# Mutating a nanobody against a cupin domain

The target is a cupin domain-containing protein from Pseudomonadota.

Target sequence: MSEPASTGSTSAPSAAASRTPGAKRAGPGEHLFELATVNHMLGGPDYSSANGSCVEGDRMIVALMRMPVGTGAEPHSHPNEQWIYLLEGACRATIAGKQLEAKAGSLLYIPADAVHAIKVTSDHDVVFFTVKDASHNLFGIKA

Starting nanobody, numbered sequentially along the chain: EVQLVESGGGVVQPGGSLRLSCVASRITLKDRIVAWYRQTPGNQRDWLATINPKGKTWYADSVKGRFTVSRDNAKNTVYLQMNSLRPEDTALYYCRDYYDDYWGQGTLVTVSS

The two are predicted to dock like this:
Amino acid sequence: MSEPASTGSTSAPSAAASRTPGAKRAGPGEHLFELATVNHMLGGPDYSSANGSCVEGDRMIVALMRMPVGTGAEPHSHPNEQWIYLLEGACRATIAGKQLEAKAGSLLYIPADAVHAIKVTSDHDVVFFTVKDASHNLFGIKA
Amino acid sequence: EVQLVESGGGVVQPGGSLRLSCVASRITLKDRIVAWYRQTPGNQRDWLATINPKGKTWYADSVKGRFTVSRDNAKNTVYLQMNSLRPEDTALYYCRDYYDDYWGQGTLVTVSS
């Protein structure tokens, strides 16, 4: 288990701090996170309404996000490969030019660098859990 | 206690304008997503507009082009500018903090025909 360099108490470069502003960096000895209280941040401030909790490990970034009714994420991309599991609501996702309808229980896969967008289509909010590899921070690049 | 307080409602002629305010206490809105809703008697609340902390906005089709949501973080306030008001805009208007799901008490807007 990594011990010496996980929080801002060390002089080690970037690996001790989260890559994403506002995210919680999983540090030495930290193995349980209560997402409801760990933090609250935006999932993509320049293009998205997604907001929720985010924790970063060494190789993976995880987030539990809410996307308000009537909103979504404009077309964007990122170097991270991404999985999105819908817990509540329904959305239309456009991924690499393909339009898909997803609902609670659906799993979306977003290849690295694929342009994608999401629109909430349910009459209530979407809640989703998402995982990205840590080749980049949580935020994408608006297309 | 955390409160969201809407104000600025009133009676207005069709075609008129109003600006609603949503002022927060005991929480800071600058990092929060805030939305406006409205409700007529016997109906569920209808979503109207949402603004995120970076100023990105989303609007329901029924109000797009007529309503504008904005924020003034120094005053801990979110606004809804309503132009070209119609009788069907008559409703109780609410703001909502999306992080903790706080709602205000509402401000009444009446558009008389």
């Amino acid at each position: 288990m990594s011990e010496p360099a996980s929080t801002g108490s060390t002089s080690a470069p970037s690996a001790a701090a989260s890559r994403t502003p506002g995210a919680k960096r999983a540090g030495p000895g930290e193995h349980l996170f209560e997402l409801a209280t760990v933090n609250h941040m935006l999932g993509g401030p320049d293009y998205s309404s997604a907001n929720g909790s985010c924790v970063e490990g060494d190789r993976m970034i995880v987030a539990l996000m809410r996307m308000p009714v009537g909103t979504g994420a404009e077309p964007h991309s990122h170097p991270n490969e991404q999985w999105i599991y819908l817990l509540e609501g329904a959305c239309r996702a456009t991924i690499a030019g393909k339009q898909l309808e997803a609902k609670a229980g659906s799993l979306l896969y977003i290849p690295a660098d694929a342009v994608h967008a999401i629109k909430v289509t349910s009459d209530h909010d979407v809640v989703f859990f998402t995982v990205k590899d840590a080749s980049h921070n949580l935020f994408g690049i608006k297309a | 206690e955390v409160q969201l307080v809407e104000s600025g409602g009133g009676v207005v002629q069709p075609g008129g304008s109003l600006r609603l305010s949503c002022v927060a206490s005991r929480i800071t809105l600058k990092d929060r997503i805030v939305a406006w809703y409205r409700q007529t008697p016997g109906n569920q609340r209808d979503w109207l507009a949402t603004i995120n902390p970076k100023g990105k906005t989303w609007y329901a089709d029924s109000v797009k082009g007529r309503f504008t949501v904005s924020r003034d973080n120094a005053k801990n306030t979110v606004y809804l500018q309503m132009n070209s008001l119609r009788p069907e805009d008559t409703a109780l208007y609410y703001c909502r903090d999306y992080y903790d799901d706080y709602w205000g008490q509402g401000t009444l807007v009446t558009v008389s025909s």

All structures and outcomes here are computational predictions about the binding interface, not measurements.

## Step 1: K56S

Q: What does K56S, in CDR2, do to the starting design?

A: Predicted affinity falls sharply. The binder's Lys56 forms a salt bridge with target Glu74, though it also lies near the like-charged target Lys142. Serine is short and uncharged, and the variant cannot be placed reliably on the target.

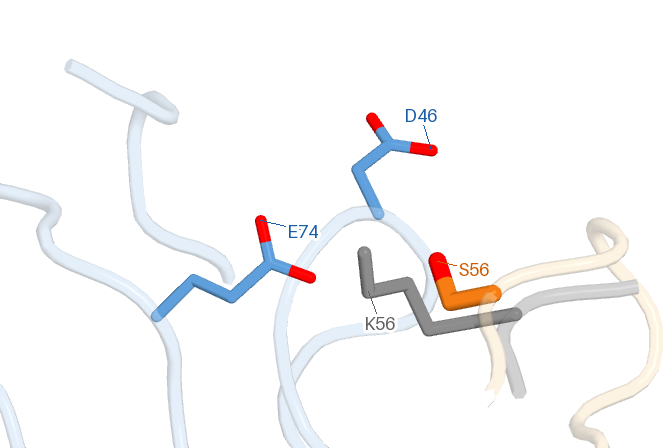
K56S near target Asp46 and Glu74, with the old side chain gray, the new one orange and target residues blue. Dashes in these pictures mark polar contacts in a single prediction; the description keeps to bonds found in a majority of the models.

## Step 2: R96Y

Q: How does R96Y fare in CDR3?

A: It is predicted to be very damaging. Arg96 pairs with target Asp125, a salt bridge that neutral tyrosine cannot make. With no dependable model of this complex, lost charge and added bulk are both possible causes.

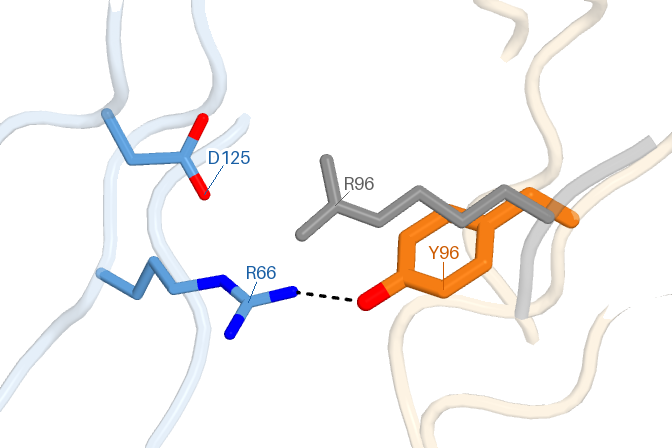
R96Y with target Arg66 and Asp125.

## Step 3: D31N and K56L

Q: What happens when D31N in CDR1 accompanies K56L?

A: The pair outperforms the start in silico and becomes the incumbent. Binder position 31 makes no lasting contact either way. Leu56 gives up the salt bridge to target Glu74, escapes the repulsion from Lys142 and rests against Tyr47. That hydrophobic contact plausibly helps, but neither mutation is tested alone.

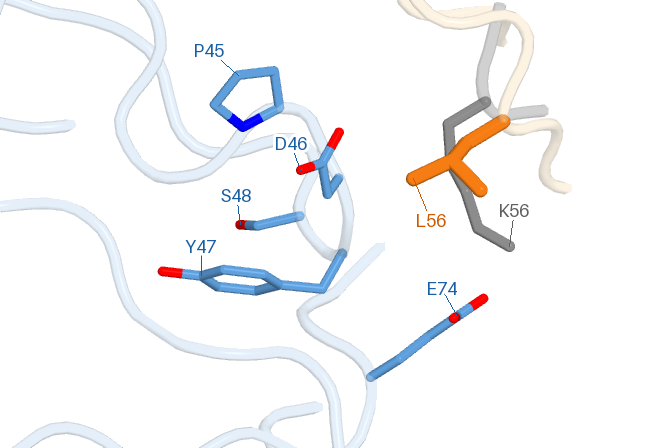
K56L among target Pro45, Asp46, Tyr47, Ser48 and Glu74.

## Step 4: I33A

Q: What follows from I33A in CDR1?

A: Predicted affinity drops far below the incumbent's. Ile33 nestles against target Leu42, Ser49 and Asn51. Alanine's methyl group is probably too small to fill that space, and no trustworthy binding arrangement emerges.

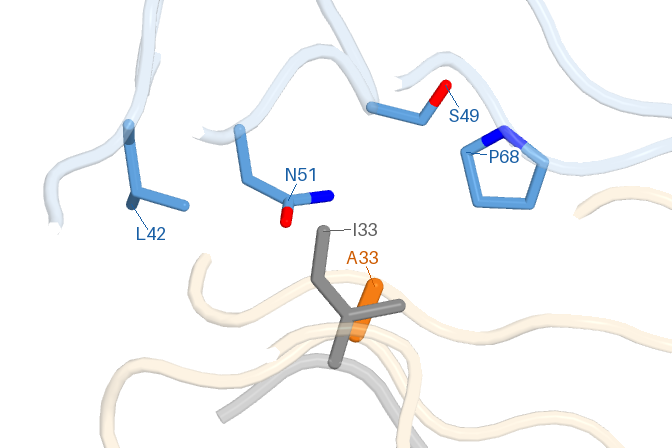
I33A with target Leu42, Ser49, Asn51 and Pro68.

## Step 5: T50S

Q: What is the effect of T50S in CDR2?

A: It underperforms badly in silico. Thr50 sits against target Thr71, which serine only grazes. The methyl group that distinguishes threonine from serine appears to secure this contact.

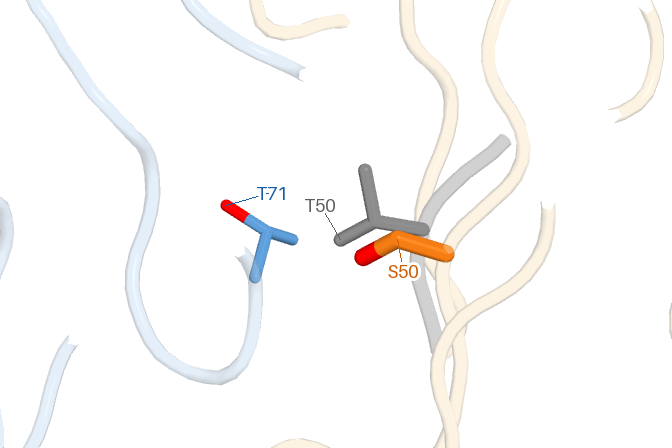
T50S beside target Thr71.

## Step 6: Y98L

Q: How does the design respond to Y98L in CDR3?

A: Predicted affinity falls steeply. Tyr98 lies against target Arg66 and Pro68, both good partners for a flat aromatic ring. Leucine lacks that ring and its hydroxyl, which may be why the binder's placement becomes uncertain.

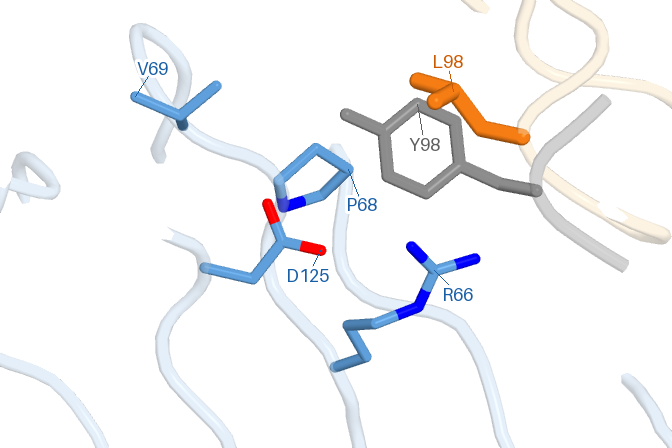
Y98L with target Arg66, Pro68, Val69 and Asp125.

## Step 7: R96G and Y99F

Q: What do R96G and Y99F do together in CDR3?

A: They are predicted to be highly damaging. In the incumbent, Arg96 only brushes target Asp125, while Tyr99 leans on target His40. The variant yields no reliable complex. Glycine may loosen the loop, but its effect cannot be separated from the loss of Tyr99's hydroxyl.

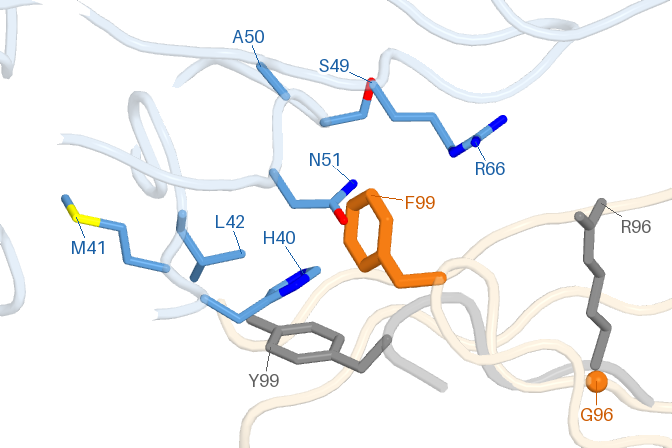
R96G and Y99F laid onto the earlier design's pose, near target His40, Leu42, Asn51 and Arg66.

## Step 8: L56T

Q: Where does L56T leave the design?

A: Far behind the incumbent in predicted affinity. Leu56 meets target Tyr47, and the shorter, more polar threonine probably cannot cover that ring. As with serine here, the prediction finds no convincing fit.

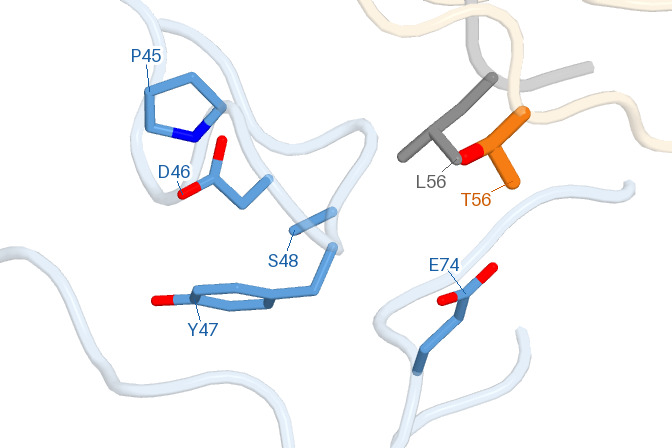
L56T with target Pro45, Asp46, Tyr47, Ser48 and Glu74.

## Step 9: W58H

Q: What comes of W58H in CDR2?

A: A large fall in predicted affinity. Trp58 spans target Ser48, Ser49, Gly70 and Thr71. Histidine's smaller, more polar ring presumably cannot bridge these loop segments, and the complex is no longer modelled with confidence.

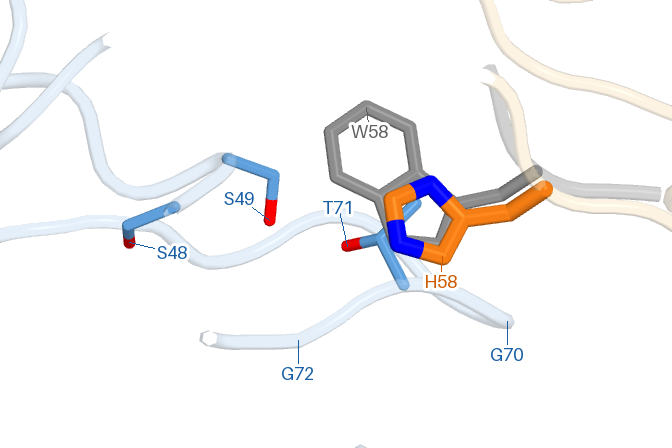
W58H with target Ser48, Ser49, Gly70, Thr71 and Gly72.

## Step 10: Y99P

Q: How does Y99P compare with the incumbent?

A: It is predicted to be strongly advantageous and is carried forward. Proline keeps tyrosine's contact with target His40, and the gains appear nearby. The binder's Tyr98 now lies against target Asp125 and hydrogen-bonds to it, while its Asp101 forms a salt bridge with target Arg66. Proline restricts the backbone, so it may hold CDR3 in a shape that suits these neighbors.

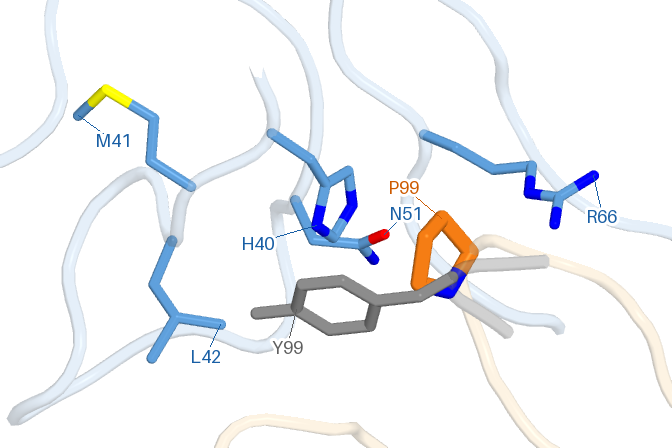
Y99P with target His40, Leu42, Asn51 and Arg66.

## Step 11: N52S and W58Q

Q: What results from combining N52S and W58Q in CDR2?

A: The variant underperforms by a wide margin in silico. Asn52 hydrogen-bonds to the backbone of target Pro45 and Ser48, whereas serine hardly reaches Pro45. Gln58 keeps target Thr71 and adds a hydrogen bond to the Gly72 backbone, but loses Ser48 and Ser49.

The binder's Tyr37, Trp47 and Leu56 pick up contacts with target Val69, Thr71 and Ser48, respectively. These evidently do not compensate, and either mutation could be responsible.

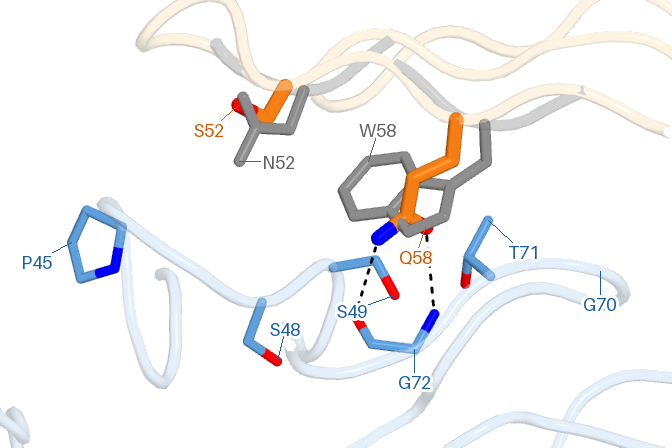
N52S and W58Q with target Pro45, Ser48, Ser49, Thr71 and Gly72.

## Step 12: L56N

Q: What does L56N bring?

A: Predicted affinity falls, though not drastically. Leucine's contact with target Tyr47 gives way to glancing ones with Pro45, Asp46, Tyr47 and Lys142. Taken together, the variants suggest that position 56 needs a substantial partner, Tyr47 for leucine or Glu74 for lysine, and that short polar side chains secure neither.

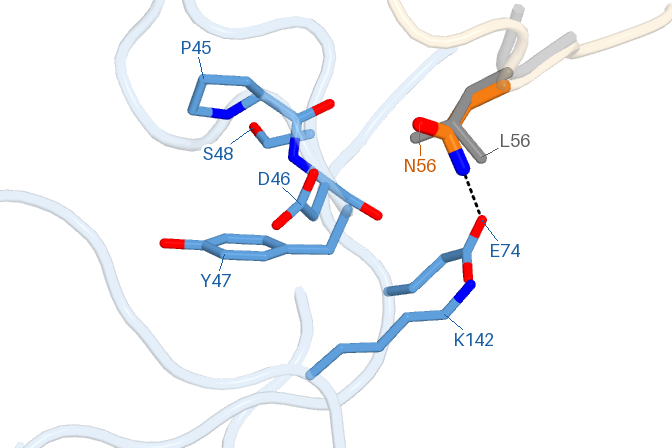
L56N with target Pro45, Asp46, Tyr47 and Lys142.

## Step 13: P99N

Q: How does P99N turn out?

A: It is predicted to be severely damaging. Asparagine still meets target His40, and the binder's Trp58 gains a contact with target Gly70, but Tyr98 no longer nestles against Asp125. Tyrosine, proline and asparagine all reach His40, so proline's advantage more likely lies in shaping the loop.

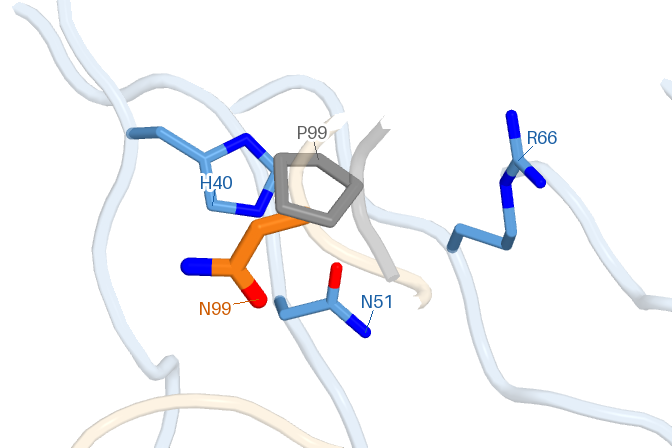
P99N with target His40, Asn51 and Arg66.

## Step 14: P53N and R96H

Q: What happens with P53N in CDR2 plus R96H in CDR3?

A: Predicted affinity declines sharply. Asn53 touches target Leu42 just as proline does. Arg96 now sits near the like-charged target Arg66, and His96 has no stable partner. Although that repulsion goes, so do Tyr98's packing against target Asp125 and Asp101's salt bridge to Arg66. Arg96 may support the shape of CDR3, but losing the rigid Pro53 could also matter.

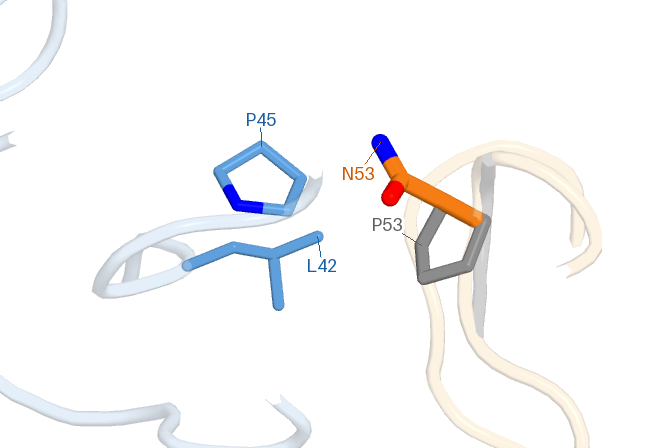
P53N with target Leu42 and Pro45.

## Step 15: N52Q

Q: What difference does N52Q make?

A: It outperforms the incumbent in silico and replaces it. Glutamine preserves asparagine's hydrogen bonds to the backbone of target Pro45 and Ser48, and also touches Leu42. Its extra methylene seems to add nonpolar contact while keeping the amide within reach of its partners.

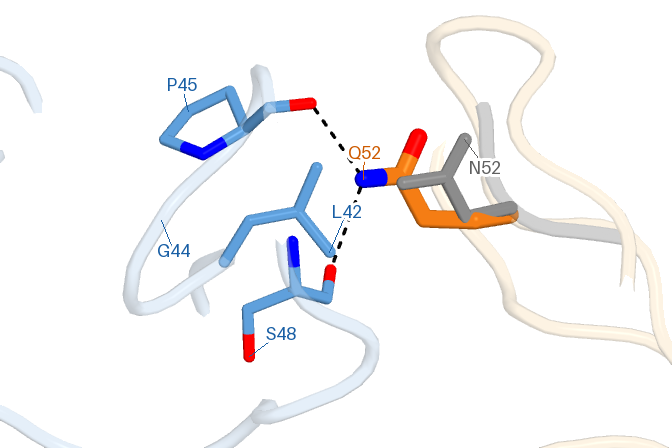
N52Q with target Leu42, Gly44, Pro45 and Ser48.

## Step 16: I33Q

Q: What is the outcome of I33Q?

A: Predicted affinity falls a long way. Ile33 here touches target Leu42, Ser49, Asn51 and Pro68. Glutamine retains only Ser49, adding a hydrogen bond to its backbone. Alongside the alanine result, this suggests that the site needs hydrophobic bulk.

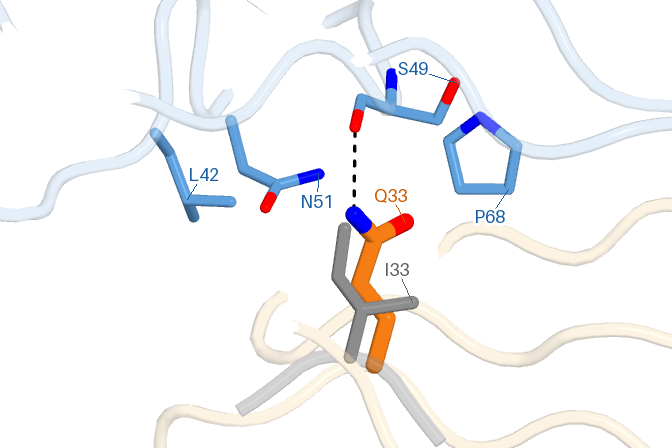
I33Q with target Leu42, Ser49, Asn51 and Pro68.

## The resulting design

The best design comes from step 15 and carries D31N, N52Q, K56L and Y99P. Its interface is modelled with confidence, and it far outperforms the start in silico.

Final sequence: EVQLVESGGGVVQPGGSLRLSCVASRITLKNRIVAWYRQTPGNQRDWLATIQPKGLTWYADSVKGRFTVSRDNAKNTVYLQMNSLRPEDTALYYCRDYPDDYWGQGTLVTVSS

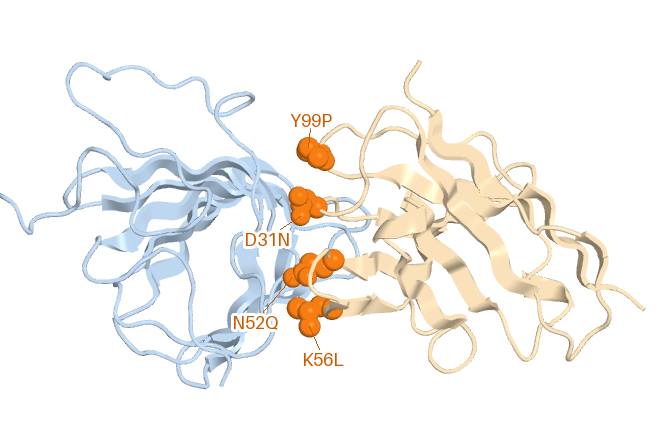
The final complex, with the target pale blue, the binder pale orange and the side chains that differ from the start as orange spheres.

## What this target wants

The predictions favor well-fitted nonpolar surface in CDR1 and CDR2: Ile33 against target Leu42 and its neighbors, Thr50 against Thr71, Leu56 against Tyr47, and the broad Trp58 across Ser48, Ser49 and Thr71. At position 52 they favor an amide that bonds to the target backbone, preferably glutamine. The binder's Trp47 contacts target Val69 and Gly70, and its Lys54 contacts Pro45, but neither is tested. Pro53, against Leu42, is never changed alone.

In CDR3, they favor aromatic Tyr98 against target Arg66, Pro68 and Asp125, rigid Pro99 beside His40, and acidic Asp101 paired with Arg66. Arg96 seems worth keeping despite the nearby positive charge, since every variant replacing it fares much worse, although only tyrosine is tried alone.

The predictions argue against shrinking the side chains at 33, 50, 58 or 98, putting short polar residues at 56, and trading broad packing for an isolated hydrogen bond.